Our target was a DUF977 family protein from Kosakonia, or possibly one domain of it: MPRPNTPEERAACINVIIEETRYRGRLTTADVVKMFKLHRSTAEKYIREAVRKGGLIRHGRCGIFRDVRATIDFDYQRFTSKAPDIATNPGVFKIMTNQQLIAAAEHAARYVPLATAQLITALAQAVQQVERLKGGKRE

Our starting binder was a nanobody, numbered here sequentially along its chain: QVQLQESGGGLVQPGGSLRLSCAASGSLSSLIDIGWYRQAPGKQRELVAAIIIGLPPKYADSVKGRFTISRDNAKNTVYLQMNSLKPEDTAVYYCTAIERYSGFDYWGQGTQVTVSS

Modelled complex:
Amino acid sequence: MPRPNTPEERAACINVIIEETRYRGRLTTADVVKMFKLHRSTAEKYIREAVRKGGLIRHGRCGIFRDVRATIDFDYQRFTSKAPDIATNPGVFKIMTNQQLIAAAEHAARYVPLATAQLITALAQAVQQVERLKGGKRE
Amino acid sequence: QVQLQESGGGLVQPGGSLRLSCAASGSLSSLIDIGWYRQAPGKQRELVAAIIIGLPPKYADSVKGRFTISRDNAKNTVYLQMNSLKPEDTAVYYCTAIERYSGFDYWGQGTQVTVSS
């Protein structure tokens, strides 16, 4: 017979859900259940409020997302076992900042063998360095 | 990356007490939650107690009133005080934590608690 969360406790959970989704790009109901040890129905209620309050995006049954770009990253990663349609829609990568691109590369590195992960990380760092040099030239 | 080190398990008679400790390698303030799960032979892993950001401590119904979770932020350590122990409390107890912003969950190696008459 656990007591319901107070309005203040509920608001704290919703704020954390918003912050975690913005930082990670994506959050699911299962994540919220695990994070706060909530019943699933309570977690779904908090997620609905987090979407409304935080301006987050629900993407089918795949969870809640920070923004449209995060949904695109997720869809790309789901289809990495096929030739990606990135060549037919290169504009998707132009809407990502360097910081977002680096984070996506580091995220992807977690799903590949260690040697490949190290290469991906090194390439992400090289891209960061090239962007710093281009920024210096335009001063 | 968070490392969790459990200690304090052992053999105890029914009605006895034990105190488990979980030392975290980093600040407890960097965690969404930290707490304890247990798994008895042939059973699914279950929540025992957790300290959760923004919420009062949570307890499984089976341990409410007997177990108390607490923390020492200066030592980055969480404790589980287990009183009035029953044979049903026999399990491997795992410290677990979820790190803020990364969302990674971490698990200790587990410590055995045996309550035997």
């Amino acid at each position: 017979m656990p007591r319901p969360n107070t309005p203040e406790e509920r608001a704290a959970c919703i704020n954390v859900i918003i912050e975690e989704t913005r930082y990670r790009g994506r959050l699911t109901t299962a994540d919220v259940v695990k994070m706060f040890k909530l019943h699933r129905s309570t977690a779904e209620k908090y997620i609905r409020e987090a979407v409304r309050k935080g301006g987050l995006i629900r993407h089918g049954r795949c969870g809640i997302f920070r923004d449209v770009r995060a949904t695109i990253d997720f869809d790309y990663q789901r289809f990495t076992s096929k030739a990606p349609d990135i060549a037919t829609n290169p504009g998707v990568f132009k809407i990502m900042t360097n910081q977002q691109l680096i984070a996506a590369a580091e995220h992807a590195a977690r799903y590949v063998p260690l040697a490949t992960a190290q290469l991906i990380t090194a390439l992400a760092q090289a891209v960061q360095q090239v962007e710093r040099l281009k920024g210096g030239k335009r001063e | 990356q968070v490392q969790l080190q459990e200690s304090g398990g052992g053999l105890v008679q029914p009605g006895g007490s034990l105190r488990l400790s979980c030392a975290a390698s980093g600040s407890l303030s960097s965690l969404i939650d930290i707490g304890w799960y247990r798994q008895a032979p042939g059973k699914q892993r279950e929540l025992v107690a957790a300290i959760i950001i923004g919420l009062p401590p949570k307890y499984a119904d089976s341990v409410k009133g007997r177990f108390t979770i607490s923390r020492d932020n200066a030592k980055n350590t969480v404790y589980l005080q287990m009183n009035s122990l029953k044979p049903e409390d026999t399990a491997v107890y795992y410290c677990t934590a979820i790190e803020r912003y990364s969302g990674f969950d971490y698990w200790g190696q587990g410590t055995q608690v045996t309550v035997s008459s």

The site on the target was largely helical. It included a stretch carrying E9, A12, C13 and V16, the acidic pair E19 and E20, and then Y23 and R24. It also took in helical K34, M35 and F36, followed by K37 in a loop. All structures and binding effects here came from prediction, so they are plausible estimates and were never measured.

## Variant 1

We begin with G54->P + F104->L, which was predicted to be deleterious. In CDR2, G54 had only grazed target E9 and A12, while F104 in CDR3 had no stable partner. The variant could not be placed reliably on the target. Proline may have restricted the loop, but the two mutations were not separated.

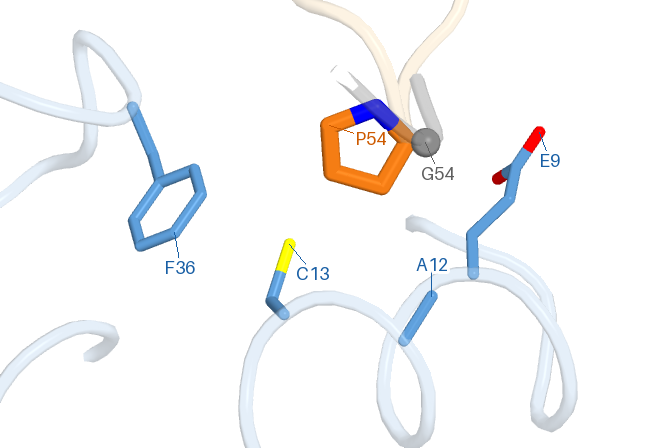
G54->P is shown with the old residue in gray, the new one in orange, and target E9, A12, C13 and F36 in blue. In every panel, a dashed line is a polar contact in that particular model; the text goes by what most predictions agree on, which may be fewer bonds.

## Variant 2

Y101->E, in CDR3, was also predicted to be deleterious. The tyrosine had rested against target Y23, with its backbone hydrogen-bonded to target E20. Glutamate gave no dependable pose, plausibly because it removed a ring and brought negative charge to an already acidic patch.

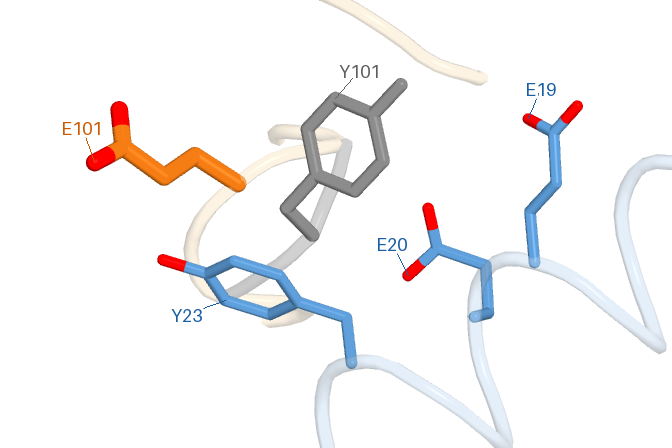
Y101->E is shown with target E19, E20 and Y23.

## Variant 3

For I53->F, the prediction was strongly deleterious. This CDR2 isoleucine had packed against target V16, and with phenylalanine the binding mode became uncertain. Both residues are hydrophobic, so the trouble was perhaps one of shape.

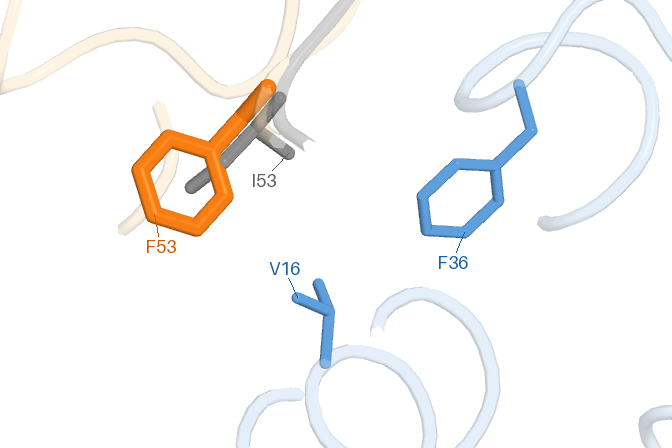
I53->F is shown near target V16 and F36.

## Variant 4

In CDR1, I32->P was predicted to be highly deleterious. I32 had lain against target E20 and M35, spanning two parts of the site. Proline, which shortens that reach and constrains the backbone, left no convincing complex.

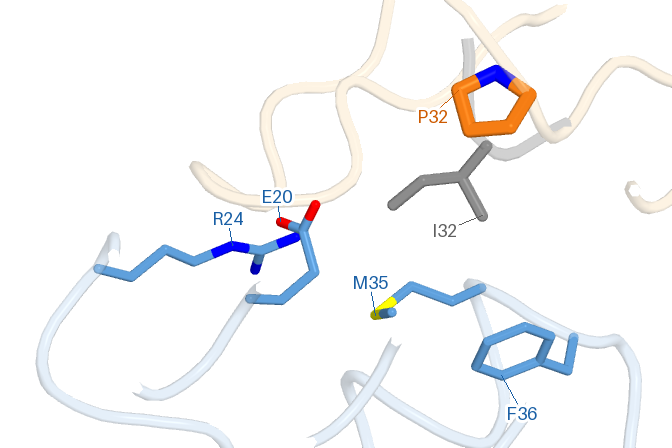
I32->P appears with target E20, R24, M35 and F36.

## Variant 5

The combination G54->F + S102->H + D105->R came out as strongly deleterious in the prediction, with no settled pose. Binder G54 and S102 had merely brushed the target, S102 at R24, but D105 in CDR3 had formed a salt bridge with target K34. Reversing that charge was a likely liability, although the added rings could also have mattered.

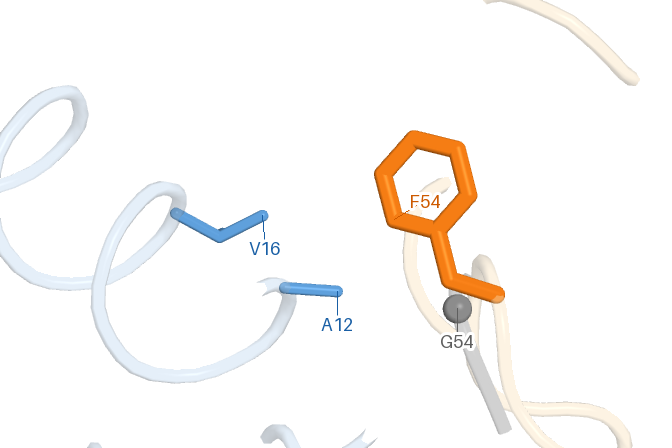
G54->F is shown beside target A12 and V16.

## Variant 6

L55->M + I98->V + G103->F was likewise predicted to be very deleterious. L55 in CDR2 had packed against target E9, C13 and F36. In CDR3, I98 had leaned on target K34 and M35, and G103 had skimmed target R24. Without a trustworthy pose, the contacts could not tell us which mutation was responsible.

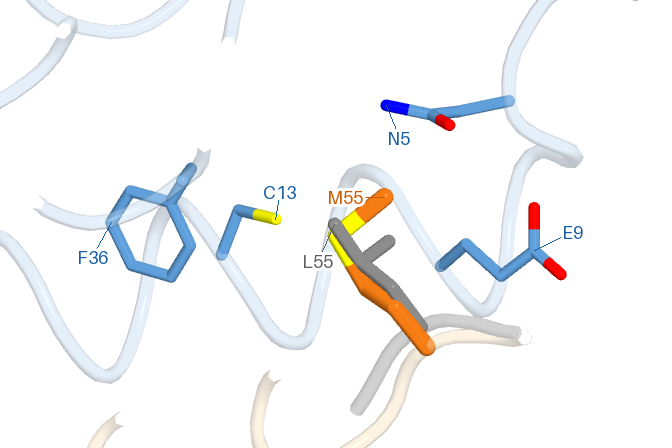
L55->M is shown among target N5, E9, C13 and F36.

## Variant 7

G103->A on its own was predicted to be beneficial, and it became the best design so far. Alanine made hardly any contact with target R24, just like glycine. The gains lay elsewhere: binder I32 now also packed against target V16 and F36, and the backbone of binder S102 hydrogen-bonded to target R24. The methyl group may have nudged CDR3 into a more suitable shape in this background.

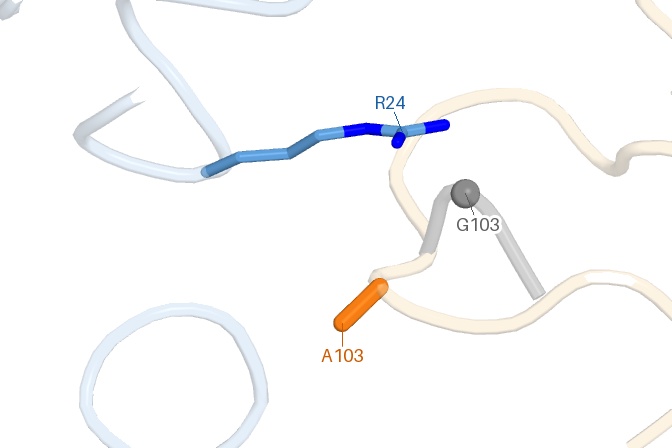
G103->A is shown next to target R24.

## Variant 8

On that new background, I32->V + G54->L + Y101->F was predicted to be strongly deleterious. Valine trimmed a side chain that had touched target V16, E20, M35 and F36. Leucine added bulk near target E9 and A12, and phenylalanine removed the hydroxyl from the ring beside target Y23. The pose became unreliable, and no single mutation could be blamed.

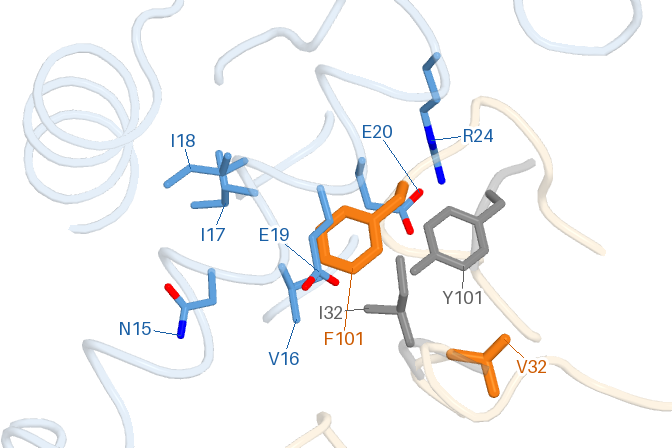
Y101->F + I32->V is shown with target residues including V16, E19, E20 and R24.

## Variant 9

Tested alone, D105->S was predicted to be severely deleterious. Serine is short and uncharged, so it could not reproduce the aspartate's salt bridge with target K34, and no clear binding mode remained. This was our most direct evidence that the charge pair mattered.

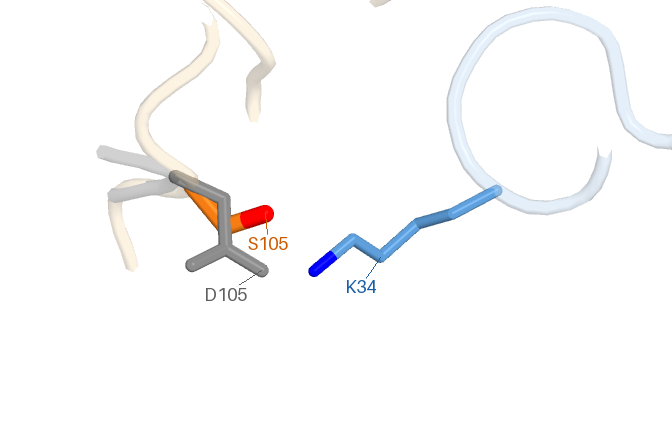
D105->S is shown with target K34.

## Variant 10

L55->K, too, had a strongly deleterious predicted effect and no secure placement. Lysine might seem a natural partner for target E9, but the leucine had also covered target C13 and F36. That largely nonpolar surface probably suited leucine's compact, uncharged shape better.

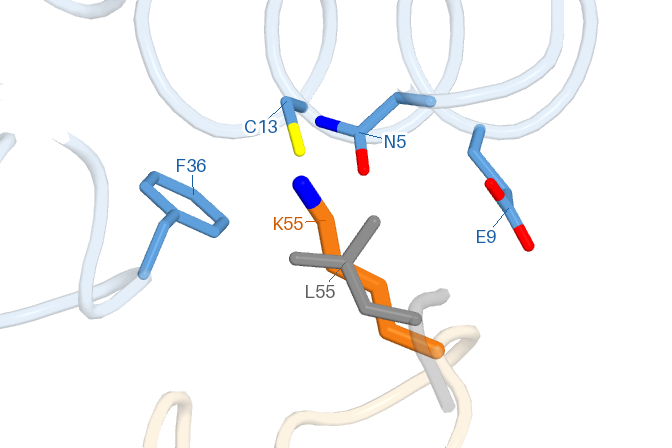
L55->K appears among target N5, E9, C13 and F36.

## Variant 11

The pair R100->Y + D105->S was predicted to be highly deleterious, leaving the complex ill defined. R100 in CDR3 had formed salt bridges with target E19 and E20, so this variant removed charge pairing on both sides of the loop. Because D105->S had done similar damage alone, we learned little about the tyrosine.

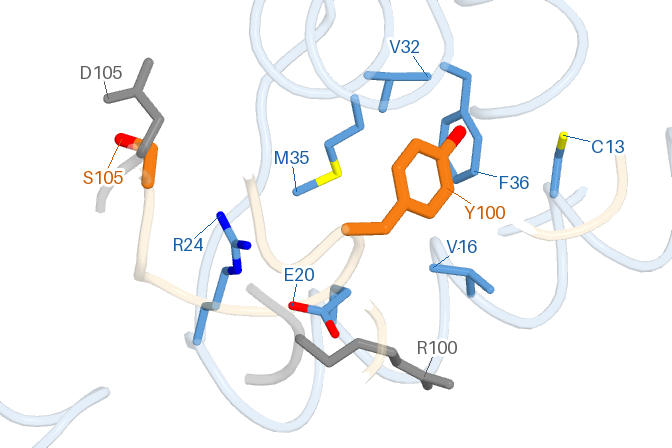
R100->Y + D105->S is shown with target residues including V16, E20, R24 and M35.

## Variant 12

With D33->T + Y101->G + A103->G, the prediction was again strongly deleterious. Threonine removed the CDR1 charge that had paired with target K37, and the glycines took away both the ring against target Y23 and the methyl near target R24. No credible pose emerged. Losing the ring and loosening CDR3 were possible causes, though neither was isolated.

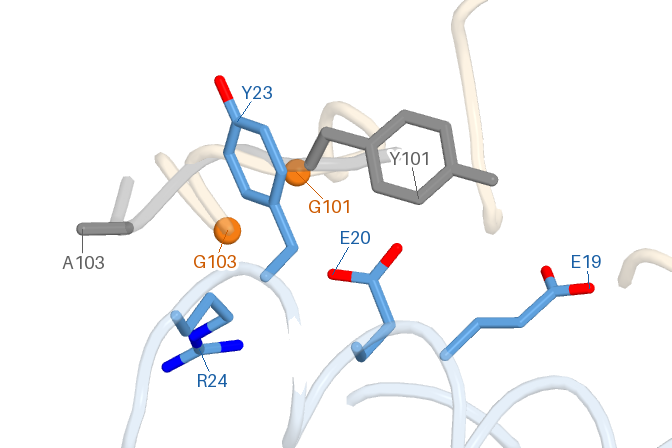
Y101->G + A103->G is shown with target E19, E20, Y23 and R24.

## Variant 13

P56->R + D105->Y was predicted to be very deleterious, and its position on the target was uncertain. P56 in CDR2 had only lightly touched target R3 and E9. Tyrosine removed the charge facing target K34, which fitted the pattern at binder position 105, although the arginine may have contributed.

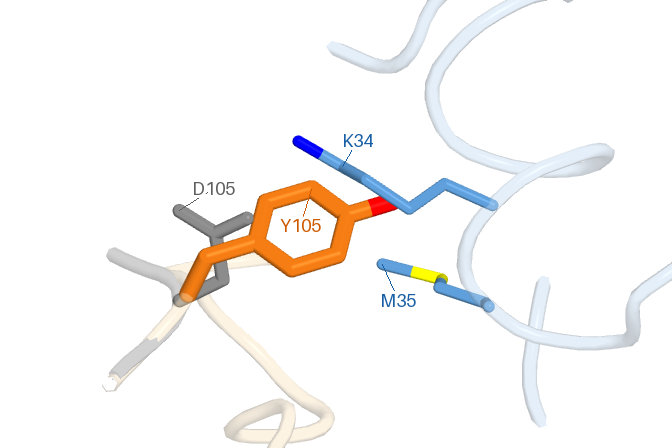
D105->Y is shown near target K34 and M35.

## Variant 14

A50->S + Y101->H was predicted to be roughly neutral, so the best design so far stayed unchanged. In CDR2, serine packed against target K37 as alanine had. Histidine kept the contact with target Y23 and the backbone hydrogen bond to E20, while adding packing on E19 and a side-chain hydrogen bond to E20. Meanwhile, binder R100 lost its salt bridge with target E20, so gains and losses may have cancelled.

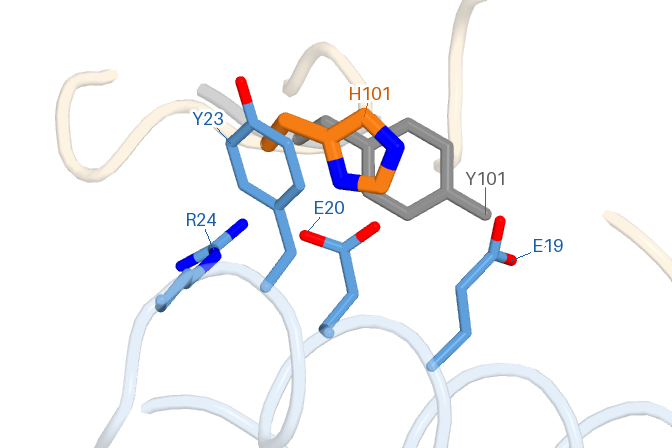
Y101->H is shown with target E19, E20, Y23 and R24.

## Variant 15

For I53->S + R100->Q, the predicted effect was strongly deleterious, with no well-supported pose. Serine withdrew hydrophobic bulk from target V16, and glutamine removed the positive charge facing target E19 and E20. Either loss could have accounted for the result.

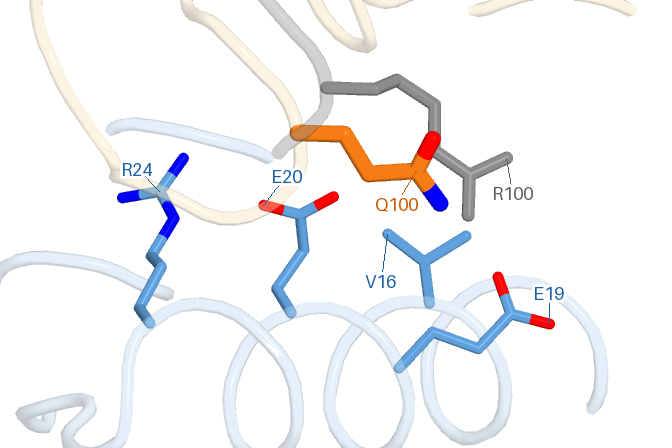
R100->Q appears with target V16, E19, E20 and R24.

## Variant 16

In CDR1, L31->F + D33->S was predicted to be beneficial, and it was carried forward along with A103. Neither leucine nor phenylalanine at position 31 made a lasting target contact. Serine exchanged the salt bridge with target K37 for a hydrogen bond to the backbone of target M35, and framework Y37 of the binder stopped packing against K37. That salt bridge was evidently dispensable here. A small donor may have suited the backbone at the helix end, but an indirect effect of F31 remained possible.

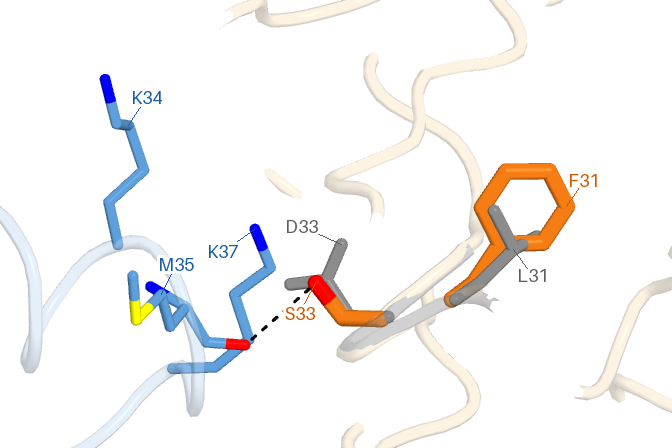
D33->S + L31->F is shown with target K34, M35 and K37.

## Variant 17

S33->N + A50->I + A103->G was predicted to be beneficial and became the best design so far. Asparagine hydrogen-bonded to the backbone of target K34 as well as M35. Isoleucine kept the packing against target K37, offering a larger surface to its aliphatic stem, and glycine still only grazed target R24.

Elsewhere, binder K58 gained a hydrogen bond to the backbone of target F36, and binder Y101 packed against target E19. Binder I32 lost target V16 and F36, and binder I98 lost target M35. A better fit around the helix end may have outweighed those losses, though the three mutations were not tested separately.

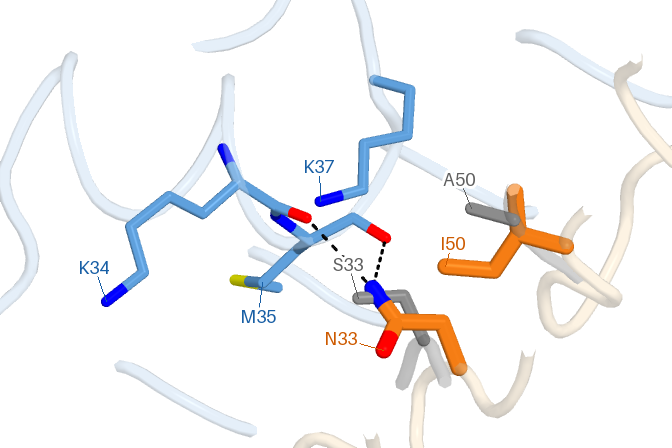
S33->N + A50->I is shown with target K34, M35 and K37.

## What this target wants

That last variant was the best overall, predicted to be far better than the start and to have a confident interface. With glycine restored at 103, its net changes were L31->F + D33->N + A50->I.

Its sequence was: QVQLQESGGGLVQPGGSLRLSCAASGSLSSFINIGWYRQAPGKQRELVAIIIIGLPPKYADSVKGRFTISRDNAKNTVYLQMNSLKPEDTAVYYCTAIERYSGFDYWGQGTQVTVSS

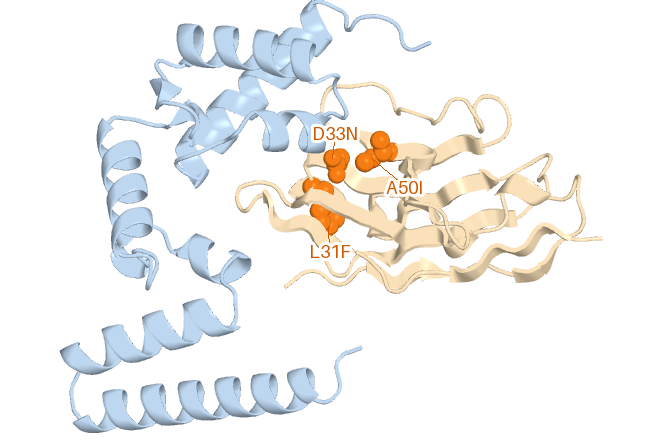
The whole final complex is shown with the target in pale blue, the binder in pale orange, and side chains that differ from the start as orange spheres.

The predictions favored a binder that surrounded target K34 through K37. That meant aspartate at 105 for target K34, a neutral hydrogen-bond donor at 33 for the K34 and M35 backbone, and K58 reaching the F36 and K37 backbone. Binder L47, I50 and I52 packed against target K37, and binder Y37 hydrogen-bonded to it.

They also favored aliphatic side chains at binder positions 32, 53, 55 and 98, with L55 covering target C13 and F36, although I53 made no steady contact in the final model. Facing target E19, E20 and Y23, the preferred arrangement was R100 beside a polar ring at 101, either tyrosine or possibly histidine.

The clearest changes to avoid were proline at 32, phenylalanine at 53, lysine at 55, glutamate at 101 and loss of the acid at 105. On weaker evidence from combined mutations, the predictions also favored keeping glycine at 54 and a small residue at 103.